# Interface mutations in an antibody Fv designed against wcw_1424

The target was the bacterial nucleoid-associated protein wcw_1424. The binding site combined loop, strand and helical segments bearing several aspartates, a lysine and nonpolar side chains.

Target sequence: MGKGFQKKKKQARQMQEQFAQLQEQMQNVEAEGQAGNGLVTIKLNGDFEIKSLRIKPDCVDPDDVEGLETLIKAAHKDAMENVRKTMPSMGGGMPDLGSLGFGF

Starting heavy-chain (HC) and light-chain (LC) variable domains: VH: EVQLVESGGGLVQPGGSLRLSCAASGYTFTEHFIHWVRQAPGKGLEWIGGIDPYDGLTIFSPKFKGRFTISADTSKNTAYLQMNSLRAEDTAVYYCARSDGVIPFPYWGQGTLVTVSS VL: DIQMTQSPSSLSASVGDRVTITCRASSSVSSNRLHWYQQKPGKAPKLLIYSASRLQSGVPSRFSGSRSGTDFTLTISSLQPEDFATYYCQQTDLLTGLYTFGQGTKVEIK

This is the structural model for those sequences.
């Protein structure tokens, strides 16, 4: 009588598949942030990896490197906030379980 | 040689609309922002906004956002200022100017006069 | 919002005089992104000084700019007849992307 063991093994495999799908969803989440009225734009994914960084030449001055550094930090902060708005809190559980088509 | 030529100024009634043009020549149009600056008769200079023709990014003074829009046509090397809901206080000479990175406005057009009057 | 206060609003001077014009930023100025323009009647402005102290190409060396804190100064070391004009400062606020002109200083013949 191994039906309880096989049921737990099936549940473990389903959980692994759900984590793989969630990981892919996080990679596909993208959001942009900006600073300086668009002089610097940063795009991040759900893992907070930089997907693009665009800097307008109008904010690049060798005699004001600190100004550019400040803009980049501000744009990154804005992008981080926008990614977080796209992804619900991890402490709230898995809100997308129903959208993944699992009829539990 | 770099040249900027404004056109489209004239007499318009209050509440009317007008589109100004800034024709650029002598350089690669998409490499520089174009800005609009106005000057009412006997008054100082007032920045309106600008556009990066490369990607269409616009920047605006908060005073003008909503009534005025800026666009560019890279096939004609021309930037535009669309002015709506015009008022008497919008009477001014309107200039376009080219930015050179950290050098803000080394090149200006000659200006075009807009008169808002009944 | 950075406000630019130019002083004086006008002055009278003679050829050969040393002329000083001041532009004071409100708070929040963190860079040398203040510039100076000359404008003659019926003409577009002409850039003289950029980034507080850098002389634009083709501008005579009698023009100079300097900074002390939030005070920026344009100096004409020996005024020439062609220098009778109105002068404007202009600030670029990097963080907001806003451009602001001072109200202007008219330099007249004495």
């Amino acid at each position: 009588m191994g039906k309880g063991f096989q049921k737990k093994k099936k549940q473990a495999r389903q959980m692994q598949e759900q984590f793989a799908q969630l990981q892919e969803q996080m990679q596909n989440v993208e959001a942009e942030g900006q600073a300086g009225n668009g002089l610097v734009t940063i795009k991040l994914n759900g893992d907070f990896e930089i997907k693009s960084l665009r800097i307008k030449p109008d904010c690049v001055d060798p005699d004001d490197v600190e100004g550019l550094e400040t803009l980049i930090k501000a744009a990154h902060k804005d992008a981080m906030e926008n990614v977080r708005k796209t992804m619900p809190s991890m402490g709230g559980g898995m809100p997308d379980l129903g959208s993944l088509g699992f009829g539990f | 040689e770099v040249q900027l030529v404004e056109s489209g100024g004239g007499l318009v009634q209050p509440g009317g609309s007008l589109r100004l043009s800034c024709a650029a020549s002598g350089y690669t149009f998409t490499e520089h922002f174009i800005h609009w600056v106005r000057q009412a008769p006997g008054k100082g200079l007032e920045w309106i906004g600008g556009i990066d023709p490369y990607d269409g990014l616009t920047i605006f003074s908060p005073k003008f956002k909503g009534r005025f829009t800026i666009s560019a046509d890279t096939s004609k090397n021309t930037a535009y200022l669309q002015m709506n809901s015009l008022r008497a206080e919008d009477t001014a000479v309107y200039y376009c100017a080219r930015s050179d990175g950290v050098i803000p406005f080394p090149y200006w057009g000659q200006g075009t006069l807009v008169t808002v009057s009944s | 919002d950075i406000q630019m206060t130019q002083s004086p609003s006008s002055l009278s001077a003679s050829v050969g005089d040393r002329v000083t014009i001041t532009c004071r930023a409100s708070s929040s100025v963190s860079s040398n992104r203040l510039h100076w323009y000359q404008q003659k009647p019926g003409k577009a402005p002409k850039l003289l000084i950029y980034s507080a102290s850098r002389l634009q190409s083709g501008v005579p060396s009698r023009f100079s700019g300097s900074r002390s804190g939030t005070d920026f100064t344009l100096t004409i070391s020996s005024l020439q007849p062609e220098d009778f004009a109105t002068y404007y400062c202009q600030q670029t606020d990097l963080l907001t992307g806003l451009y602001t002109f001072g109200q202007g200083t008219k330099v007249e013949i004495k």

All structures and binding effects described here were computed, not measured. Numbering is sequential along each chain, and residues without an HC or LC prefix belong to the target.

In the starting model, HC Asp52 and HC Asp55 formed salt bridges with Lys56, while HC Phe33 and HC Ser99 met Asp58. LC Arg33 paired with Asp64, LC Arg54 paired with Asp61 and Asp63, and LC Leu94 rested against Cys59, Gly67 and Leu71.

## 1. HC L57Y and HC I59Q

With HC L57Y and HC I59Q, predicted binding went down from the starting design, which remained the current lead. In CDR-H2, HC Leu57 had rested on Gly38 and HC Ile59 on Asn37. The mutant could not be placed reliably, so no new contacts explained the decline.

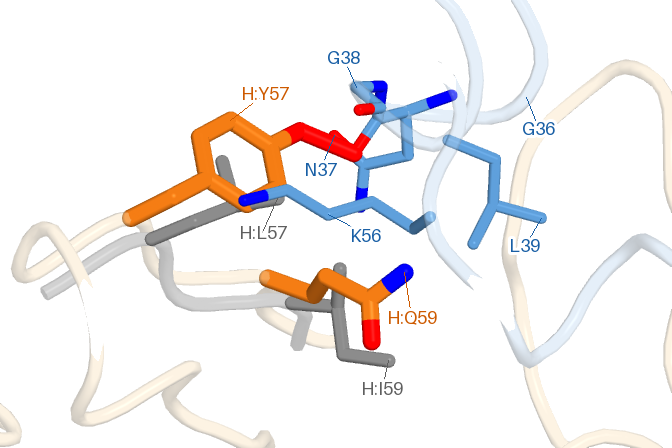
HC L57Y and HC I59Q near Asn37, Gly38 and Lys56, with old side chains gray, new ones orange and target residues blue. In every panel, a dashed line is a polar contact in that particular model; the discussion ignores those that don't recur across predictions.

## 2. HC F33Y and HC D55T

HC F33Y with HC D55T produced weaker predicted binding. The pair added a hydroxyl to the CDR-H1 ring that had lain against Asp58 and removed a charge facing Lys56. Either might have been costly, but the mutant's pose was uncertain.

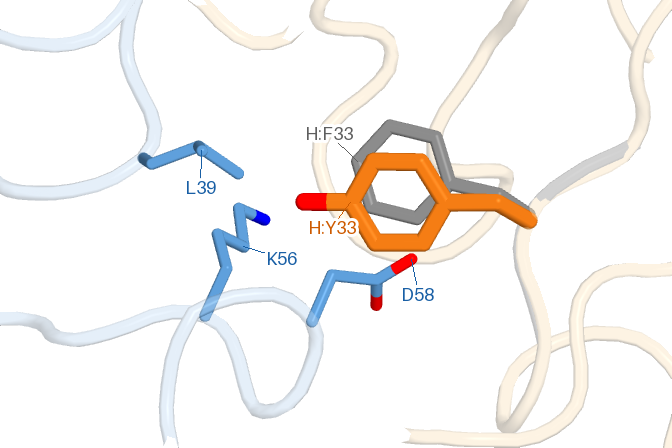
HC F33Y, overlaid on the earlier pose, near Leu39, Lys56 and Asp58.

## 3. LC L95M

LC L95M was predicted to benefit binding and was carried forward. This CDR-L3 position kept its backbone hydrogen bond with Gly36 and gained packing against the helical Thr70 and Leu71. Methionine's longer, flexible chain probably reached surface that leucine could not, outweighing the loss of the LC Arg33 hydrogen bond to the Asp58 backbone.

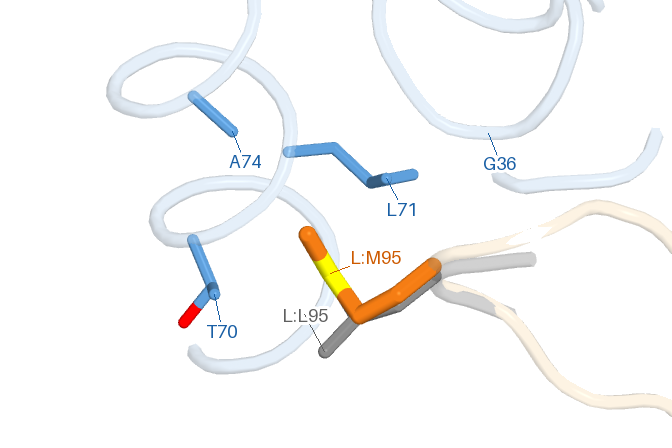
LC L95M near Gly36, Thr70, Leu71 and Ala74.

## 4. HC D55N and HC V102L

For HC D55N with HC V102L, the prediction was a sharp fall in binding from the current lead. Asparagine removed a charge that had paired with Lys56, and leucine enlarged the CDR-H3 residue that had touched Asp61. No dependable pose emerged, and the effects could not be separated.

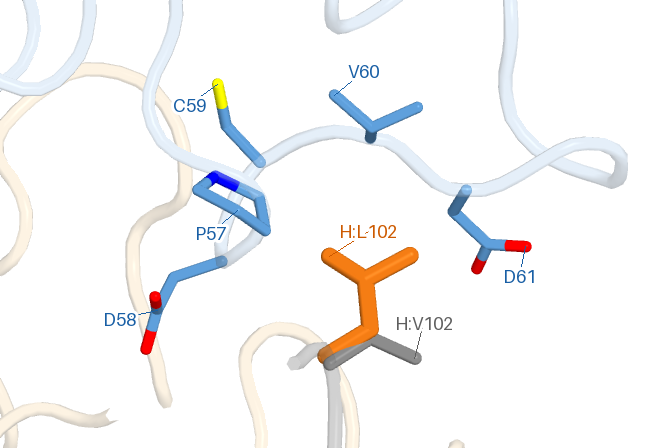
HC V102L, overlaid on the earlier pose, near Asp58, Val60 and Asp61.

## 5. HC D55W and LC L94W

Relative to the current lead, HC D55W and LC L94W made the modelled interaction far weaker. Bulky indoles replaced a salt-bridge partner of Lys56 and the leucine seated against Cys59, Gly67 and Leu71. Lost charge and crowding were plausible causes, although no reliable structure was obtained.

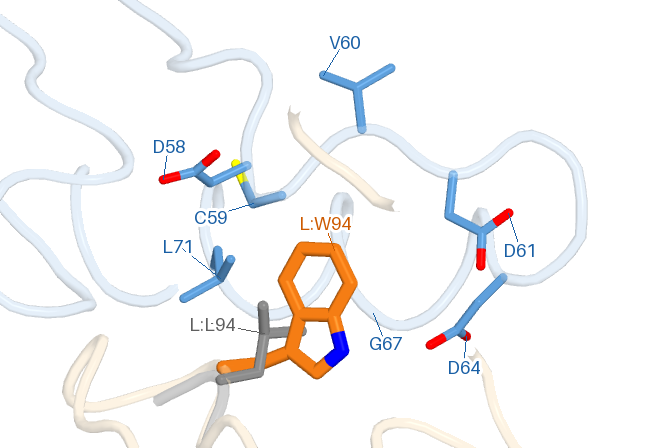
LC L94W near Cys59, Gly67 and Leu71.

## 6. LC L94Y

With LC L94Y alone, predicted binding went down. Tyrosine hydrogen-bonded to the Asp58 backbone and lay against Asp58 and Cys59, but gave up leucine's contacts with Gly67 and Leu71. The new polar bond apparently did not repay the lost helix packing.

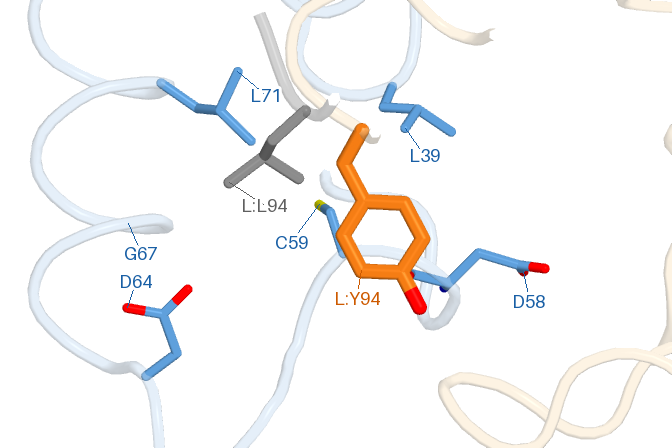
LC L94Y near Asp58, Cys59, Gly67 and Leu71.

## 7. LC L94S and LC M95S

LC L94S with LC M95S yielded weaker computed binding. The serines only grazed the surface around Leu71 that leucine and methionine had covered, and were probably too small and polar for it. A new contact between LC Ser31 and Asp64 did not compensate.

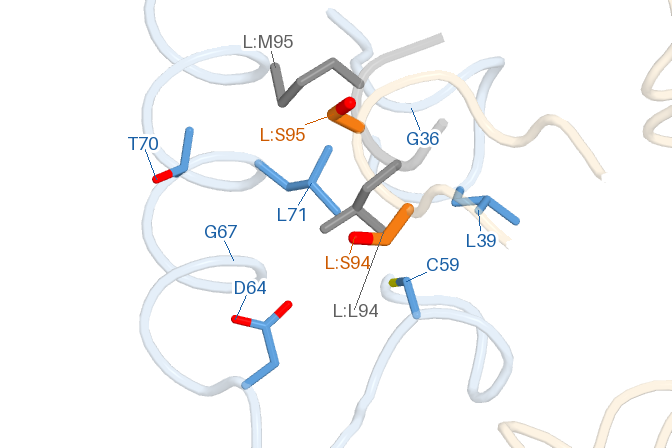
LC L94S and LC M95S near Gly36, Cys59, Thr70 and Leu71.

## 8. HC D52H, HC D55E and LC G97R

Together, HC D52H, HC D55E and LC G97R were predicted to be detrimental to binding. HC Glu55 preserved the salt bridge to Lys56, whereas HC His52 made no lasting contact. Where glycine had scarcely reached the target, LC Arg97 engaged Gly36, Asn37 and Leu39 and paired with Asp58. However, HC Phe33 and HC Ser99 lost Asp58, and HC Leu57 lost Gly38, suggesting that heavy-chain losses outweighed light-chain gains.

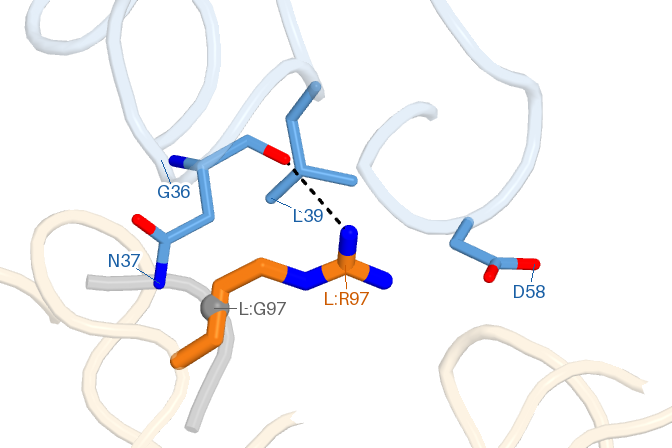
LC G97R near Gly36, Asn37, Leu39 and Asp58.

## 9. HC L57M, HC I59V and LC L94V

For HC L57M, HC I59V and LC L94V, the prediction was reduced binding. All remained nonpolar, but methionine reshaped the side chain facing Gly38, and the valines shortened those facing Asn37 and Leu71. The pose was too uncertain to identify a cause.

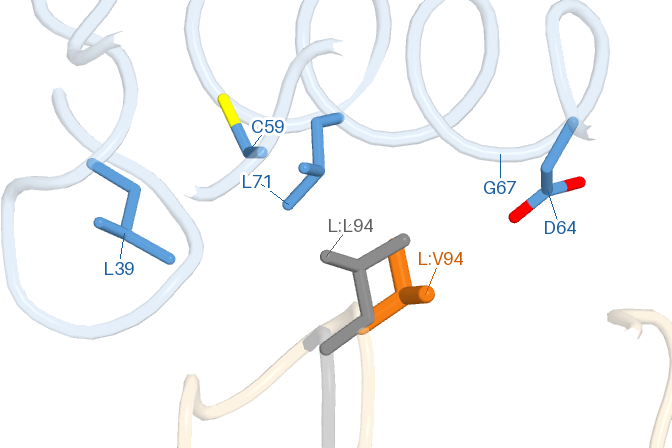
LC L94V near Cys59, Gly67 and Leu71.

## 10. HC S99A, HC V102P and LC T96S

HC S99A, HC V102P and LC T96S made the modelled interaction stronger, and this mutant became the current lead. HC Pro102 kept valine's contact with Asp61 and added Val60, perhaps also stiffening CDR-H3. HC Ala99 and LC Ser96 gave up hydrogen bonds to Asp58 and Asn37, respectively.

Elsewhere, LC Arg33 regained the Asp58 backbone and met Cys59, LC Ser51 hydrogen-bonded to Asp61, and LC Met95 left Thr70. No single mutation could be credited.

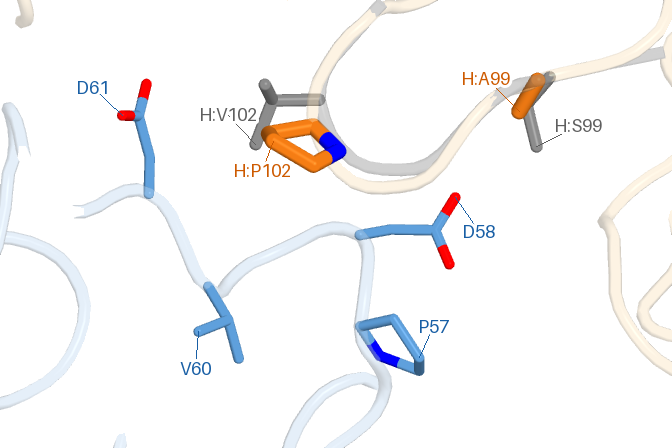
HC V102P and HC S99A near Asp58, Val60 and Asp61.

## 11. HC Y54M and HC L57H

With HC Y54M and HC L57H, predicted binding stayed about level, and neither was retained. HC position 54 had no persistent contact before or after. HC His57 exchanged leucine's Gly38 contact for a hydrogen bond to the Asn37 backbone and packing against Lys56, apparently an even trade.

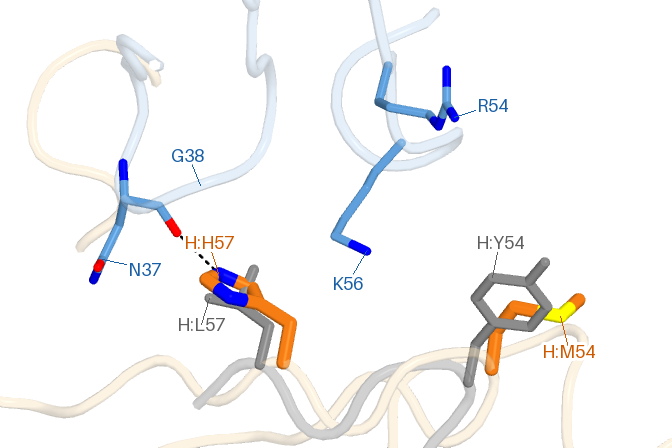
HC L57H and HC Y54M near target Asn37, Gly38, Arg54 and Lys56.

## 12. LC L94I

LC L94I produced essentially unaltered predicted binding and was not adopted. Isoleucine preserved the contacts with Cys59, Gly67 and Leu71 and added Leu39, suggesting that an aliphatic chain of the same size fitted comparably. LC Met95 recovered Thr70, while LC Arg33 lost its bond to the Asp58 backbone.

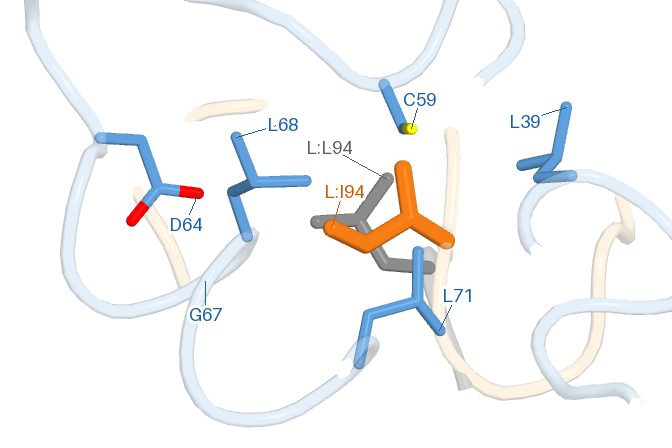
LC L94I near Leu39, Cys59, Gly67 and Leu71.

## 13. LC T92L and LC G97A

LC T92L with LC G97A was predicted to benefit binding, and both joined the current lead. LC Leu92 brushed Asp58, where threonine had made no stable contact. LC Ala97 settled against Leu39, whereas glycine had only skimmed Gly36 and Asn37. LC Asn32 gained a hydrogen bond to the Asp63 backbone, and HC Ile59 left Asn37. The added methyl may have filled a small nonpolar gap, but neither mutation was tested alone.

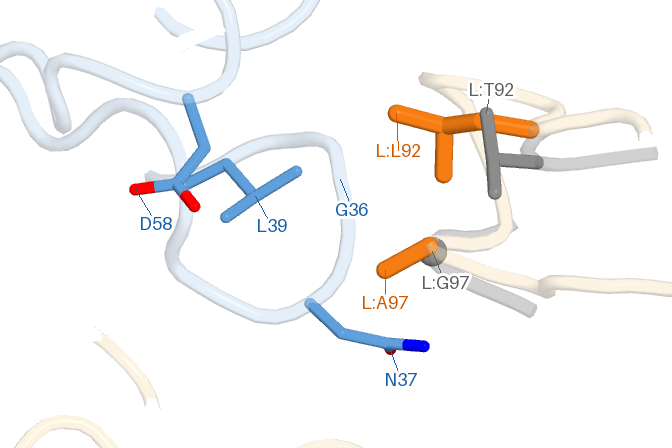
LC G97A and LC T92L near Asn37, Leu39 and Asp58.

## 14. HC T58V, HC G101S and LC L92D

For HC T58V, HC G101S and LC L92D, the prediction was a large drop in binding. HC position 58 remained without stable contact. HC Ser101 hydrogen-bonded to the backbones of Pro57 and Asp58, residues that glycine had only grazed, but HC Phe33 lost Lys56, HC Pro102 lost Val60 and LC Asn32 lost Asp63. LC Asp92 lacked leucine's light contact with Asp58, possibly through charge repulsion, although its share of the decline was unresolved.

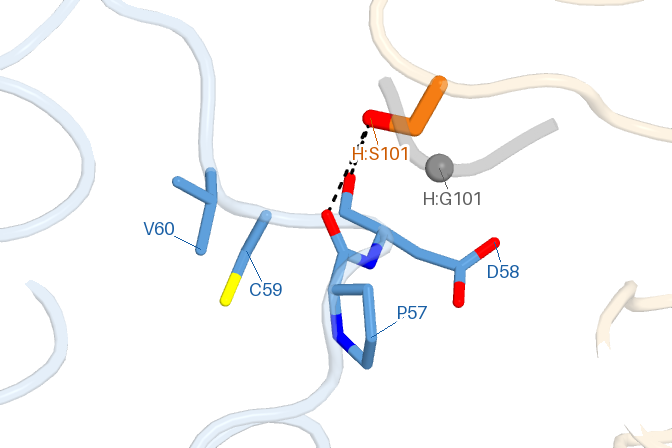
HC G101S near Pro57, Asp58 and Val60.

## 15. LC L94V and LC M95S

Relative to the current lead, LC L94V and LC M95S weakened the modelled interaction. Valine retained Cys59 and Leu71 but missed Gly67, and serine made only glancing contacts where methionine had covered Leu71 and Ala74. LC Arg33 also lost its bond to the Asp58 backbone. The shorter side chains probably covered too little of the helix.

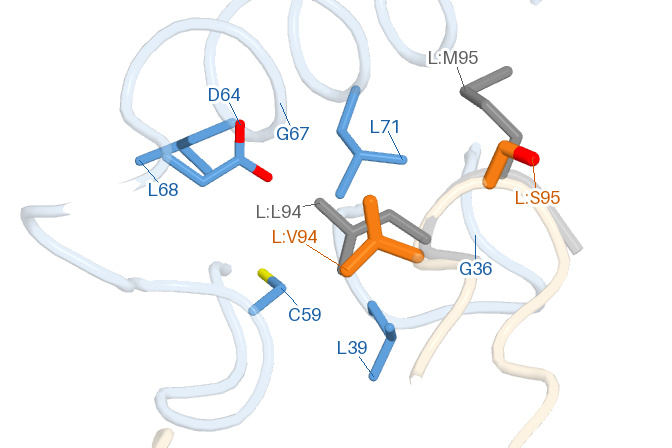
LC L94V and LC M95S near Gly36, Cys59, Gly67 and Leu71.

## 16. HC P102V, LC L94S and LC M95D

With HC P102V, LC L94S and LC M95D, predicted binding fell steeply. HC Val102 kept proline's contacts with Val60 and Asp61, which suggested that the damage lay mainly in the light chain. LC Ser94 and LC Asp95 hardly reached Leu71, a nonpolar neighbour ill suited to a carboxylate. LC Asn32 also lost Asp63, and LC Arg33 no longer packed against Cys59 or Asp64.

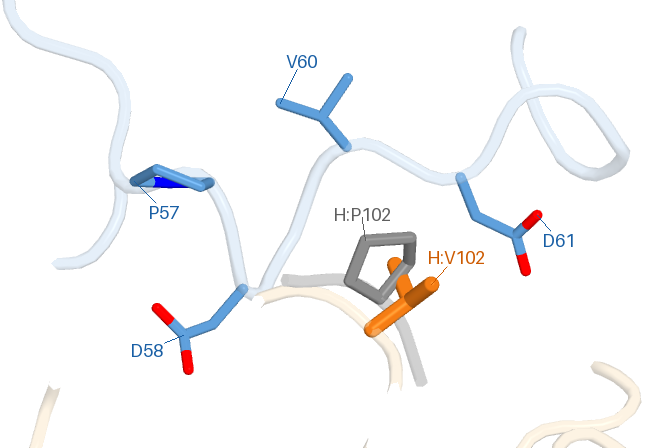
HC P102V near Asp58, Val60 and Asp61.

## Final design and target preferences

Mutant 13 was the best design, carrying HC S99A and V102P with LC T92L, L95M, T96S and G97A. Its predicted binding was far better than that of the starting design, and its interface was modelled with moderate confidence.

Final sequence: VH: EVQLVESGGGLVQPGGSLRLSCAASGYTFTEHFIHWVRQAPGKGLEWIGGIDPYDGLTIFSPKFKGRFTISADTSKNTAYLQMNSLRAEDTAVYYCARADGPIPFPYWGQGTLVTVSS VL: DIQMTQSPSSLSASVGDRVTITCRASSSVSSNRLHWYQQKPGKAPKLLIYSASRLQSGVPSRFSGSRSGTDFTLTISSLQPEDFATYYCQQLDLMSALYTFGQGTKVEIK

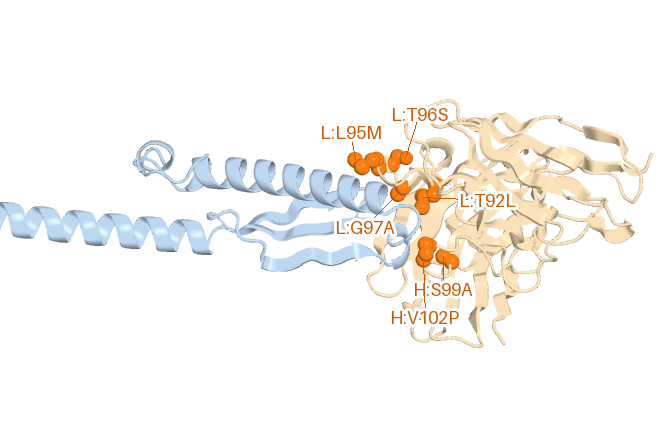
The final complex, with the target pale blue, the binder pale orange and side chains differing from the start as orange spheres.

The predictions favored nonpolar coverage of the helix around Leu71, with leucine or isoleucine at LC 94 and methionine at LC 95. Alanine at LC 97 against Leu39 and proline at HC 102 against Val60 and Asp61 were also favored, though only within combinations. The best model kept complementary charges, with aspartates at HC 52 and HC 55 facing Lys56 and the never-varied LC Arg33 and LC Arg54 facing Asp64 and Asp63, respectively. The ring of HC Phe33 spanned Leu39, Lys56 and Asp58.

The predictions disfavored tyrosine at LC 94. On the less direct evidence of combined mutations, they also argued against tryptophan or shorter residues there, small polar or acidic residues at LC 95, loss of the acids facing Lys56, and an added negative charge near Asp58.